The target is a bacterial polymerase beta nucleotidyltransferase domain-containing protein.

Target sequence: MTLLQRLDRERVERREALRLEVRQQLRDVLRRLNPASEVVIFGSVAEPFHFTETSDIDLALAAEPAGLSIYQLTGLLAEEMGRPVDVILLSECRFRDRILEEGELWTLPR

Starting nanobody, numbered sequentially along the chain: QVQLVESGGGLVQVGGSLRLSCVVSGSSFESIVMGWYRQAPGKRREMVADIDEYGFAVYAGSVKGRFTISRDNAKKTSYLQMNNVKPEDTGVYYCRLNYGGLYWGQGTQVTVSS

A model of the two together, with the target as the first chain:
């Protein structure tokens, strides 16, 4: 393994560590906010080795969140996570089937 | 020292069900994240599901609605209930524990036959 190959492998591994850390933060924030019983996480945050320091978090809901608007939820998530967050409604999304197939189902504790 | 032992693998027909178990020893079970990963020949190990101490479960899109992860703290055991299995579910299933580091079991083979 060359020096360049080793440095590249270490960079990829640091990206994966970041992704896992951000996912744990997101678990904690979602548990506190409790916007729905289930959410779908998609995009680079759901794809091993593809999440970076500049990546957004993509989240989908089946229905309007409990007790707040989509815009309020998006703002709270972005503030807590320290990065942009996109929140969409699956009922209003042309790519609903793709998101459900490729995304991860996150089931909040009761 | 932490040890994880998977069991419950075997041959299952397409559309059938199988329940995998992972028994943990040498750690406190209440404050850890338990996960299940799988690896098919020639592919990278991929996440299937995990569950934290609060019951917050995450499922890969490919298994949602078909698989259920659960845990029994009294038995220090994590379960993966696999329903409506498909040929692409074939692989070696590994239990993973995140407790001051990552710990892996030795794996249990699941083979889905048509």
């Amino acid at each position: 393994m060359t020096l360049l190959q080793r440095l590249d492998r270490e960079r990829v591994e640091r990206r994966e560590a970041l992704r896992l850390e951000v996912r744990q933060q997101l678990r904690d924030v979602l548990r506190r906010l409790n916007p729905a019983s289930e959410v779908v996480i998609f995009g680079s945050v759901a794809e091993p080795f593809h999440f970076t320091e500049t990546s957004d978090i993509d989240l989908a809901l089946a229905a309007e969140p409990a007790g707040l608007s989509i815009y309020q939820l998006t703002g709270l998530l972005a503030e807590e996570m320290g990065r942009p967050v996109d929140v969409i409604l699956l009922s209003e999304c042309r790519f609903r089937d793709r998101i459900l197939e490729e995304g991860e189902l996150w089931t909040l504790p009761r | 020292q932490v040890q994880l032992v998977e069991s419950g693998g075997g041959l299952v027909q397409v559309g059938g069900s199988l329940r995998l178990s992972c028994v943990v020893s040498g750690s406190s079970f209440e404050s850890i994240v338990m996960g299940w990963y799988r690896q098919a020949p020639g592919k990278r190990r991929e996440m299937v599901a995990d569950i934290d101490e609060y019951g917050f479960a995450v499922y890969a899109g490919s298994v949602k609605g078909r698989f259920t992860i659960s845990r029994d703290n009294a038995k220090k055991t994590s379960y993966l209930q696999m329903n409506n299995v498909k040929p692409e579910d074939t692989g070696v299933y590994y239990c993973r524990l995140n407790y001051g580091g990552l710990y892996w079991g030795q794996g249990t083979q699941v083979t889905v036959s048509s």

Nothing here has been tested at the bench: all structures and effects on binding are a model's predictions.

What happens on changing the binder's phenylalanine 56 to histidine?

Prediction: The substitution is computed to be strongly unfavorable. In the parent sequence, Phe56 sits in CDR2, makes a backbone hydrogen bond to the target's Arg27, and packs against Arg27, Leu30, Trp106, Thr107, Leu108 and Pro109. With histidine, the model cannot place the binder reliably. A smaller, more polar ring probably suits this largely nonpolar site poorly.

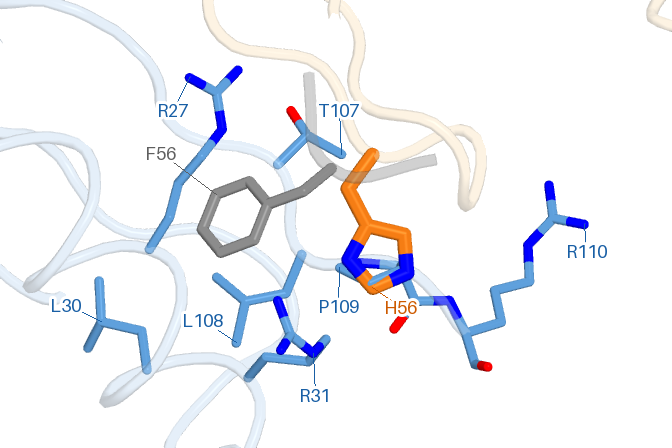
Phenylalanine 56 to histidine, overlaid on the parent's pose near Arg27, Leu30 and Pro109, with the old side chain gray, the new one orange and target residues blue. In every panel, a dashed line is a polar contact in that particular model; the text goes by what most predictions agree on, which may be fewer bonds.

How about phenylalanine 56 to leucine together with alanine 57 to glycine?

Prediction: This pair is computed to be very unfavorable, and no dependable complex emerges. The parent's Ala57 forms a backbone-to-backbone hydrogen bond with Thr107 on a target strand. Glycine could loosen that stretch of CDR2 while leucine trims the neighboring side chain, but this candidate cannot separate the two effects.

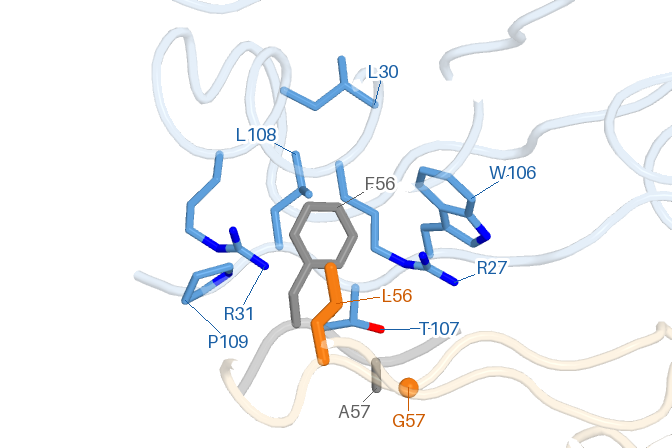
Phenylalanine 56 to leucine and alanine 57 to glycine, with target Arg27, Trp106 and Thr107.

What about phenylalanine 56 to asparagine with alanine 57 to isoleucine?

Prediction: The computed effect is again strongly unfavorable, with no trustworthy pose. Asparagine brings a short polar amide to a site that held a hydrophobic ring, and isoleucine adds branched bulk beside the backbone bond to the target's Thr107. Either could contribute.

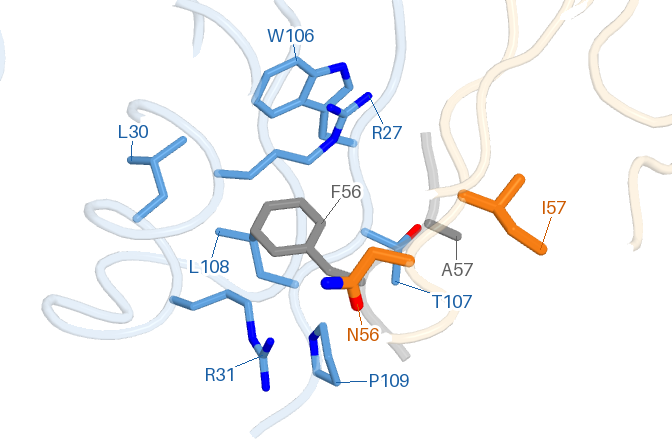
Phenylalanine 56 to asparagine and alanine 57 to isoleucine, with target Leu30, Thr107 and Leu108.

What does changing phenylalanine 56 to glutamate do?

Prediction: It is computed to be highly unfavorable, leaving the binding mode unresolved. An acid might seem a natural partner for the target's Arg27, but Phe56 also lies against Leu30, Leu108 and Pro109. Stripping water from a charge in that setting is likely to be costly.

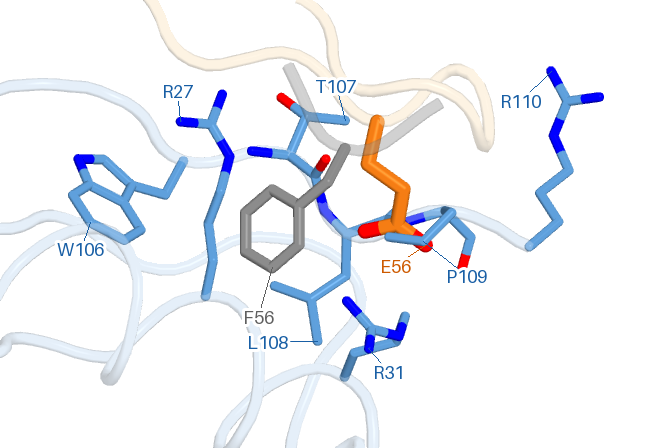
Phenylalanine 56 to glutamate, overlaid on the parent's pose near Arg27, Leu108 and Pro109.

How does the binder respond to changing glycine 55 to glutamate?

Prediction: The substitution is computed to be favorable, and Glu55 enters the parent sequence. This CDR2 position only grazes the target's Thr107 and Pro109, both before and after, so the contacts do not explain the gain. A position at the rim can presumably keep its charge in water.

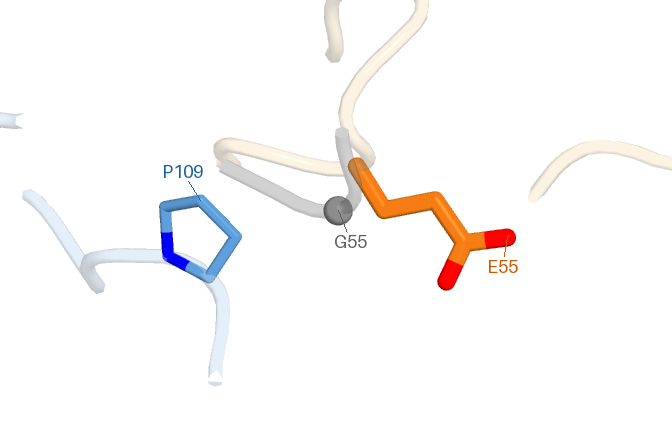
Glycine 55 to glutamate, beside target Pro109.

What follows from changing aspartate 50 to tyrosine?

Prediction: This one is computed to be strongly unfavorable. The binder's Asp50, in CDR2, forms a salt bridge with Arg27 on a target helix. Tyrosine removes the negative charge and adds a large ring, and the model no longer settles on a pose. The charge pairing probably helps position the binder, though crowding may matter too.

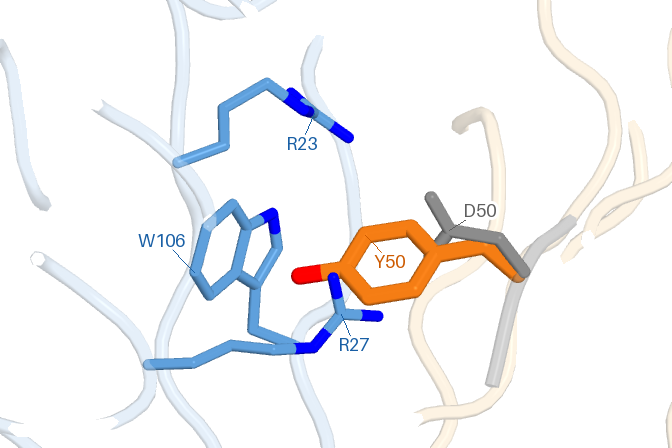
Aspartate 50 to tyrosine, overlaid on the parent's pose near Arg23, Arg27 and Trp106.

What if we change phenylalanine 56 to tryptophan and valine 58 to leucine?

Prediction: Together they are computed to be unfavorable. Trp56 keeps much of the old packing, trades the target's Leu30 for Arg31, and hydrogen bonds to the Thr107 backbone in place of the bond to Arg27. Leu58, also in CDR2, stays on Trp106 but shifts from Glu104 to Arg27.

The binder's Asn98 gains a hydrogen bond to the backbone of the target's Ala17. However, framework residue Met47 leaves the target's Glu104, and two backbone bonds disappear: binder Ala57 to target Thr107, and binder Tyr59 to target Leu105. The larger side chains may be prying CDR2 off the target strand.

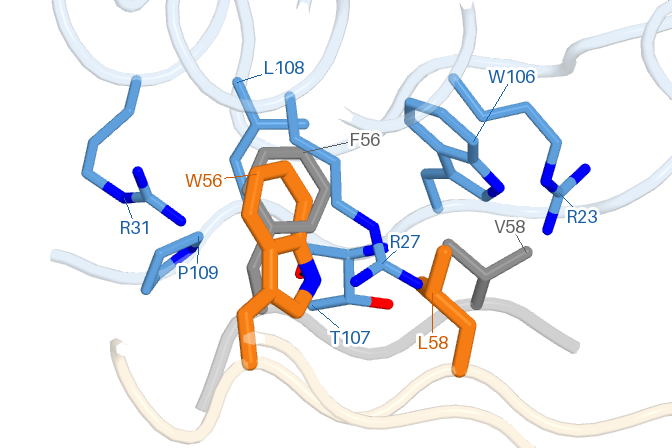
Phenylalanine 56 to tryptophan and valine 58 to leucine, with target Arg27, Arg31 and Trp106.

How does phenylalanine 56 to tyrosine fare alongside tyrosine 59 to asparagine?

Prediction: The combination is computed to be very unfavorable. Tyr56 merely brushes the target's Arg27, Arg31 and Thr107. Asn59, in CDR2, loses the backbone bond to Leu105 and hardly reaches Glu104, and the binder's Ala57 loses its bond to Thr107. New packing of the binder's Arg45 and Trp104 against the target's Phe49 suggests that the whole nanobody has shifted. Neither substitution can be singled out as the cause.

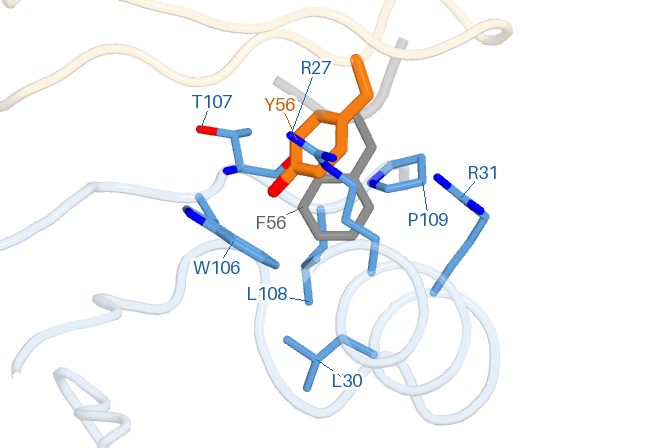
Phenylalanine 56 to tyrosine, with target Arg27, Arg31 and Thr107.

What is the effect of changing phenylalanine 56 to arginine?

Prediction: Arginine is computed to be strongly unfavorable and yields no credible pose. It would put a positive charge beside the target's Arg27, inviting repulsion. Since glutamate also fares badly, the broader problem is probably having any charge at this nonpolar site.

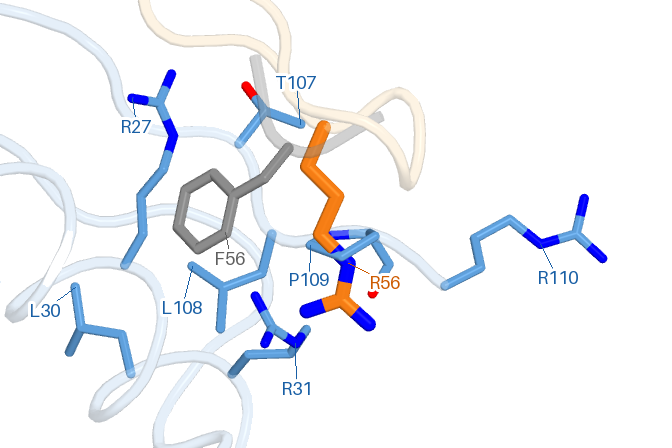
Phenylalanine 56 to arginine, overlaid on the parent's pose near Arg27, Arg31 and Arg110.

What comes of changing aspartate 52 to glycine?

Prediction: The change is computed to be unfavorable. In the current parent, Asp52 of CDR2 packs against the target's Arg27 and forms salt bridges with both Arg27 and Arg31. Gly52 retains only a glancing contact with Arg27. The binder's Phe56 also loses the target's Leu30, and Ala57 loses its backbone bond to Thr107, suggesting that the aspartate helps keep the rest of the loop seated.

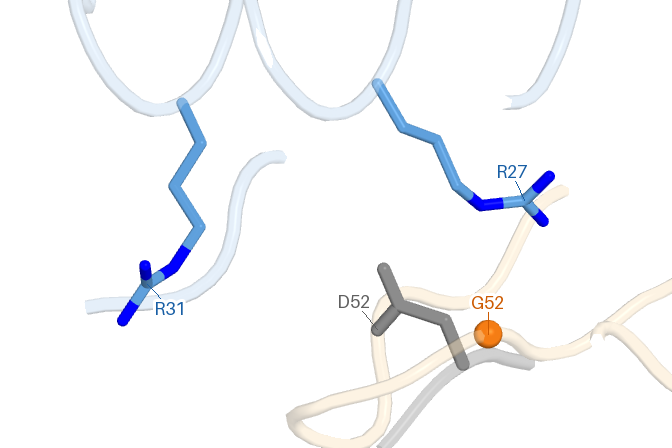
Aspartate 52 to glycine, with target Arg27 and Arg31.

What about phenylalanine 56 to leucine on its own?

Prediction: It is computed to be roughly neutral, so the parent sequence keeps Phe56. Leu56 still packs against the target's Arg27, Leu108 and Pro109, but gives up Leu30, Trp106, Thr107 and the backbone bond to Arg27. The binder's Ala57 picks up a backbone hydrogen bond to Thr107.

Hydrophobic character thus seems to matter more here than aromaticity. This also casts suspicion on Gly57 in the earlier leucine pair, although that candidate lacked Glu55.

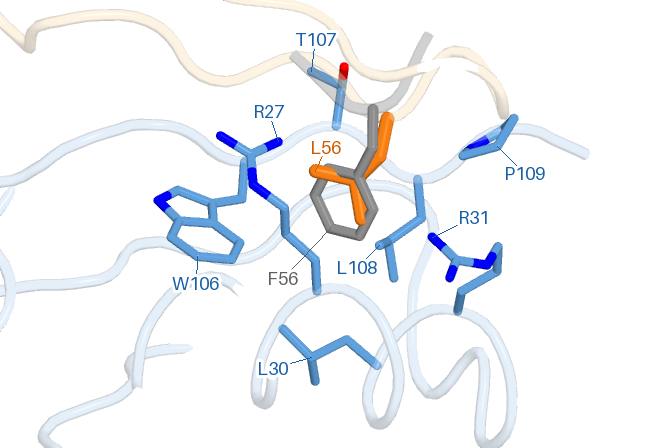
Phenylalanine 56 to leucine, with target Arg27, Leu108 and Pro109.

And phenylalanine 56 to asparagine on its own?

Prediction: The computed outcome is highly unfavorable, and the binder's placement becomes uncertain. Asparagine is close to leucine in size and shape, so polarity is the likely problem against the target's Leu108 and Pro109. It also means the earlier asparagine pair says little about Ile57.

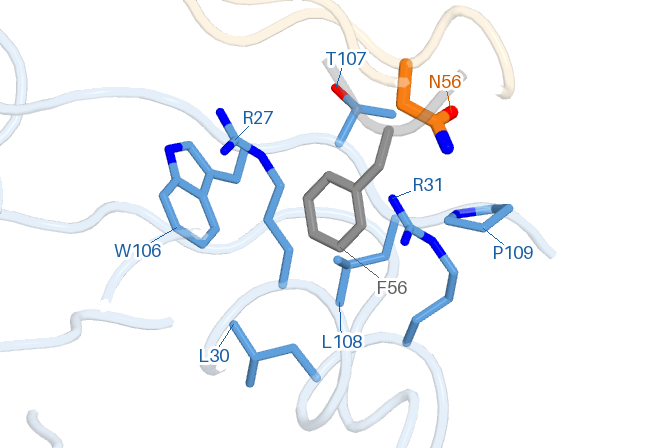
Phenylalanine 56 to asparagine, with target Leu30, Leu108 and Pro109.

What happens with phenylalanine 56 to tryptophan plus leucine 102 to lysine?

Prediction: This candidate is computed to be strongly unfavorable. Trp56 keeps the backbone bond to the target's Arg27 and adds a bond to the Thr107 backbone and packing on Arg31, but loses Leu30 and Trp106. In CDR3, Leu102 rests on the target's Leu20, whereas Lys102 only skims Glu13.

The binder's Arg96 gains packing and a salt bridge with the target's Glu16, while its Val58 moves from the target's Glu104 to Arg27. As in the other tryptophan candidate, the Ala57 backbone bond to Thr107 is lost. The ring may be too large, though the lost leucine contact could also count.

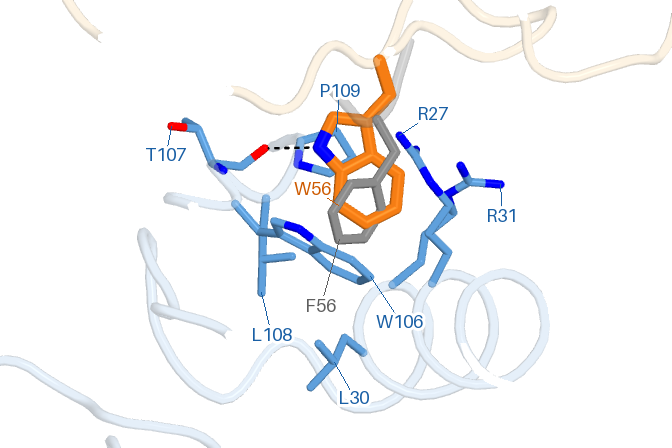
Phenylalanine 56 to tryptophan, with target Arg27, Arg31 and Thr107.

How about aspartate 50 to arginine with phenylalanine 56 to leucine?

Prediction: These substitutions are computed to be very unfavorable, with no convincing complex. Leu56 alone is neutral in this same parent, which points to Arg50. It replaces the salt bridge to the target's Arg27 with a like charge. Both replacements tried for Asp50 remove the acid and add bulk, and both fare badly.

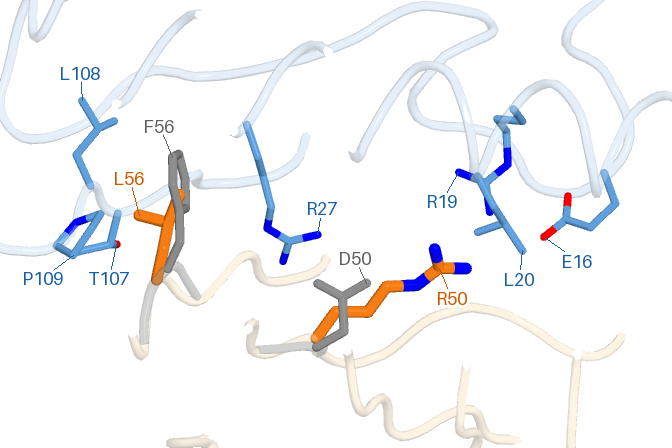
Aspartate 50 to arginine and phenylalanine 56 to leucine, overlaid on the parent's pose near Leu20, Arg27 and Leu108.

What does pairing phenylalanine 56 to tyrosine with valine 58 to leucine do?

Prediction: The pairing is computed to be strongly unfavorable, and the model finds no reliable arrangement. Tyrosine adds a hydroxyl to the ring, and leucine lengthens a side chain that fits against the target's Glu104 and Trp106. Each has appeared in another unfavorable pair, but neither is tested alone.

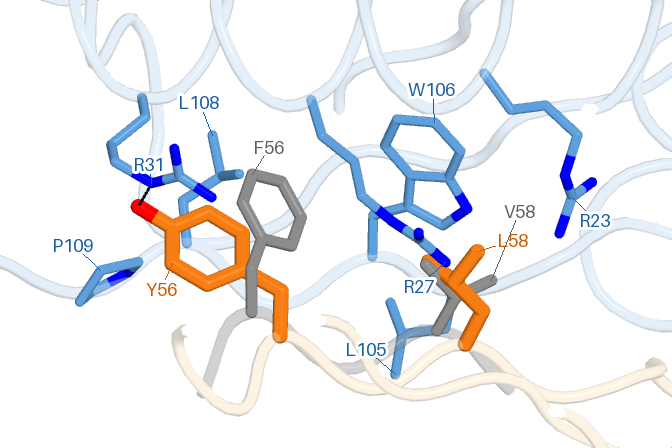
Phenylalanine 56 to tyrosine and valine 58 to leucine, with target Arg27, Trp106 and Leu108.

What about changing valine 33 to isoleucine?

Prediction: Isoleucine is computed to be favorable and joins Glu55 in the parent sequence. Val33, in CDR1, lightly contacts the target's Gln24 and Arg27, while Ile33 lightly contacts only Gln24. The binder's Asp52 stops packing against Arg27 but keeps its charge pairing. These small shifts do not account for the improvement.

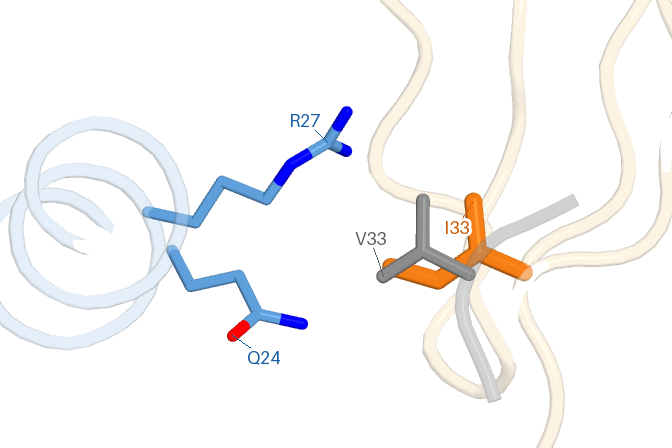
Valine 33 to isoleucine, with target Gln24 and Arg27.

What if we change phenylalanine 56 to serine and valine 58 to aspartate?

Prediction: The result is computed to be highly unfavorable, with no well-defined pose. Serine is small and polar where the parent offers a broad hydrophobic surface. Aspartate puts a negative charge where Val58 meets the target's Trp106 and the already acidic Glu104. Both are plausible liabilities.

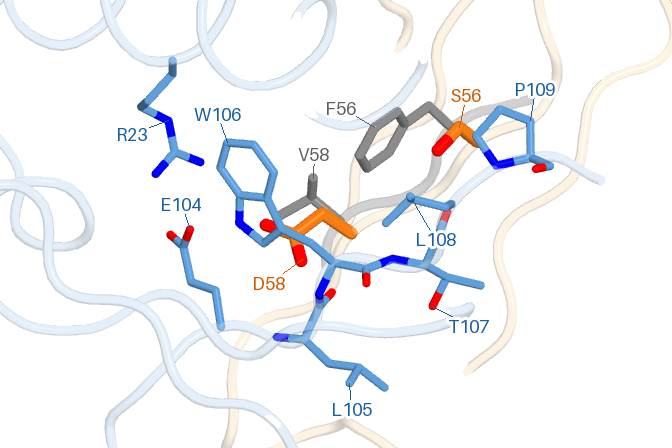
Phenylalanine 56 to serine and valine 58 to aspartate, overlaid on the parent's pose near Glu104, Trp106 and Leu108.

How does phenylalanine 56 to leucine fare with alanine 57 to methionine?

Prediction: The pair is computed to be favorable, and both substitutions are kept. Leu56 packs against the target's Arg27, Trp106, Leu108 and Pro109, giving up Leu30, Thr107 and the backbone bond to Arg27. Met57 preserves the backbone bond to Thr107 and now packs against that residue too. Because leucine alone is neutral in an earlier parent, methionine plausibly supplies the gain, but it is not tested by itself.

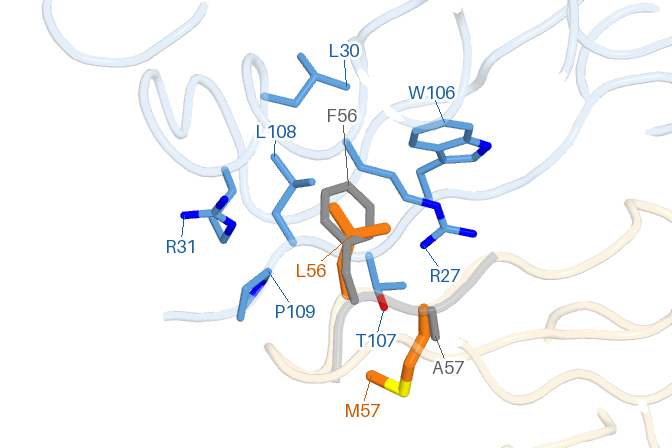
Phenylalanine 56 to leucine and alanine 57 to methionine, with target Arg27, Trp106, Thr107 and Pro109.

This candidate is the best overall. It carries Ile33, Glu55, Leu56 and Met57, has a confidently modelled interface, and is computed to be far more favorable than the starting nanobody.

Final sequence: QVQLVESGGGLVQVGGSLRLSCVVSGSSFESIIMGWYRQAPGKRREMVADIDEYELMVYAGSVKGRFTISRDNAKKTSYLQMNNVKPEDTGVYYCRLNYGGLYWGQGTQVTVSS

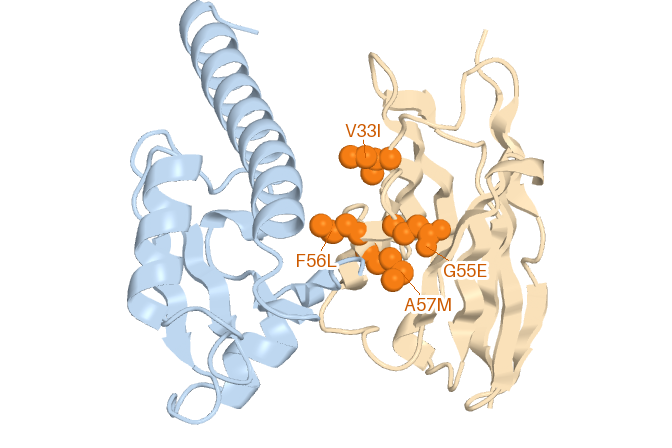
The final complex, with the target pale blue, the binder pale orange and side chains that differ from the start as orange spheres.

The predictions favor a binder that runs its backbone along the target's strand while presenting acids to the target's helix. Binder residues Met57, Tyr59 and Gly61 make backbone hydrogen bonds with the target's Thr107, Leu105 and Gly103, respectively. The binder's Asp50 and Asp52 both pair with the target's Arg27, and the predictions favor keeping both acidic.

Around this core, they favor a medium-sized hydrophobic side chain at binder position 56, leucine or phenylalanine, against the target's Arg27, Trp106, Leu108 and Pro109. With leucine there, methionine at 57 adds packing on Thr107, and compact Val58 suits the target's Glu104 and Trp106. Glutamate at 55 and isoleucine at 33 are favored for less obvious reasons, although Ile33 does pack against Arg27 in the final model. Binder residues Met47, Tyr54 and Lys64, never varied, add packing on the target's Glu104, Arg31 and Leu100, respectively.

The predictions argue against polar or charged side chains at 56 and against removing either aspartate. From paired substitutions only, they also caution against larger rings at 56, glycine at 57, and leucine or aspartate at 58. New contacts elsewhere do not appear to make up for losing the backbone pairing with the target's strand.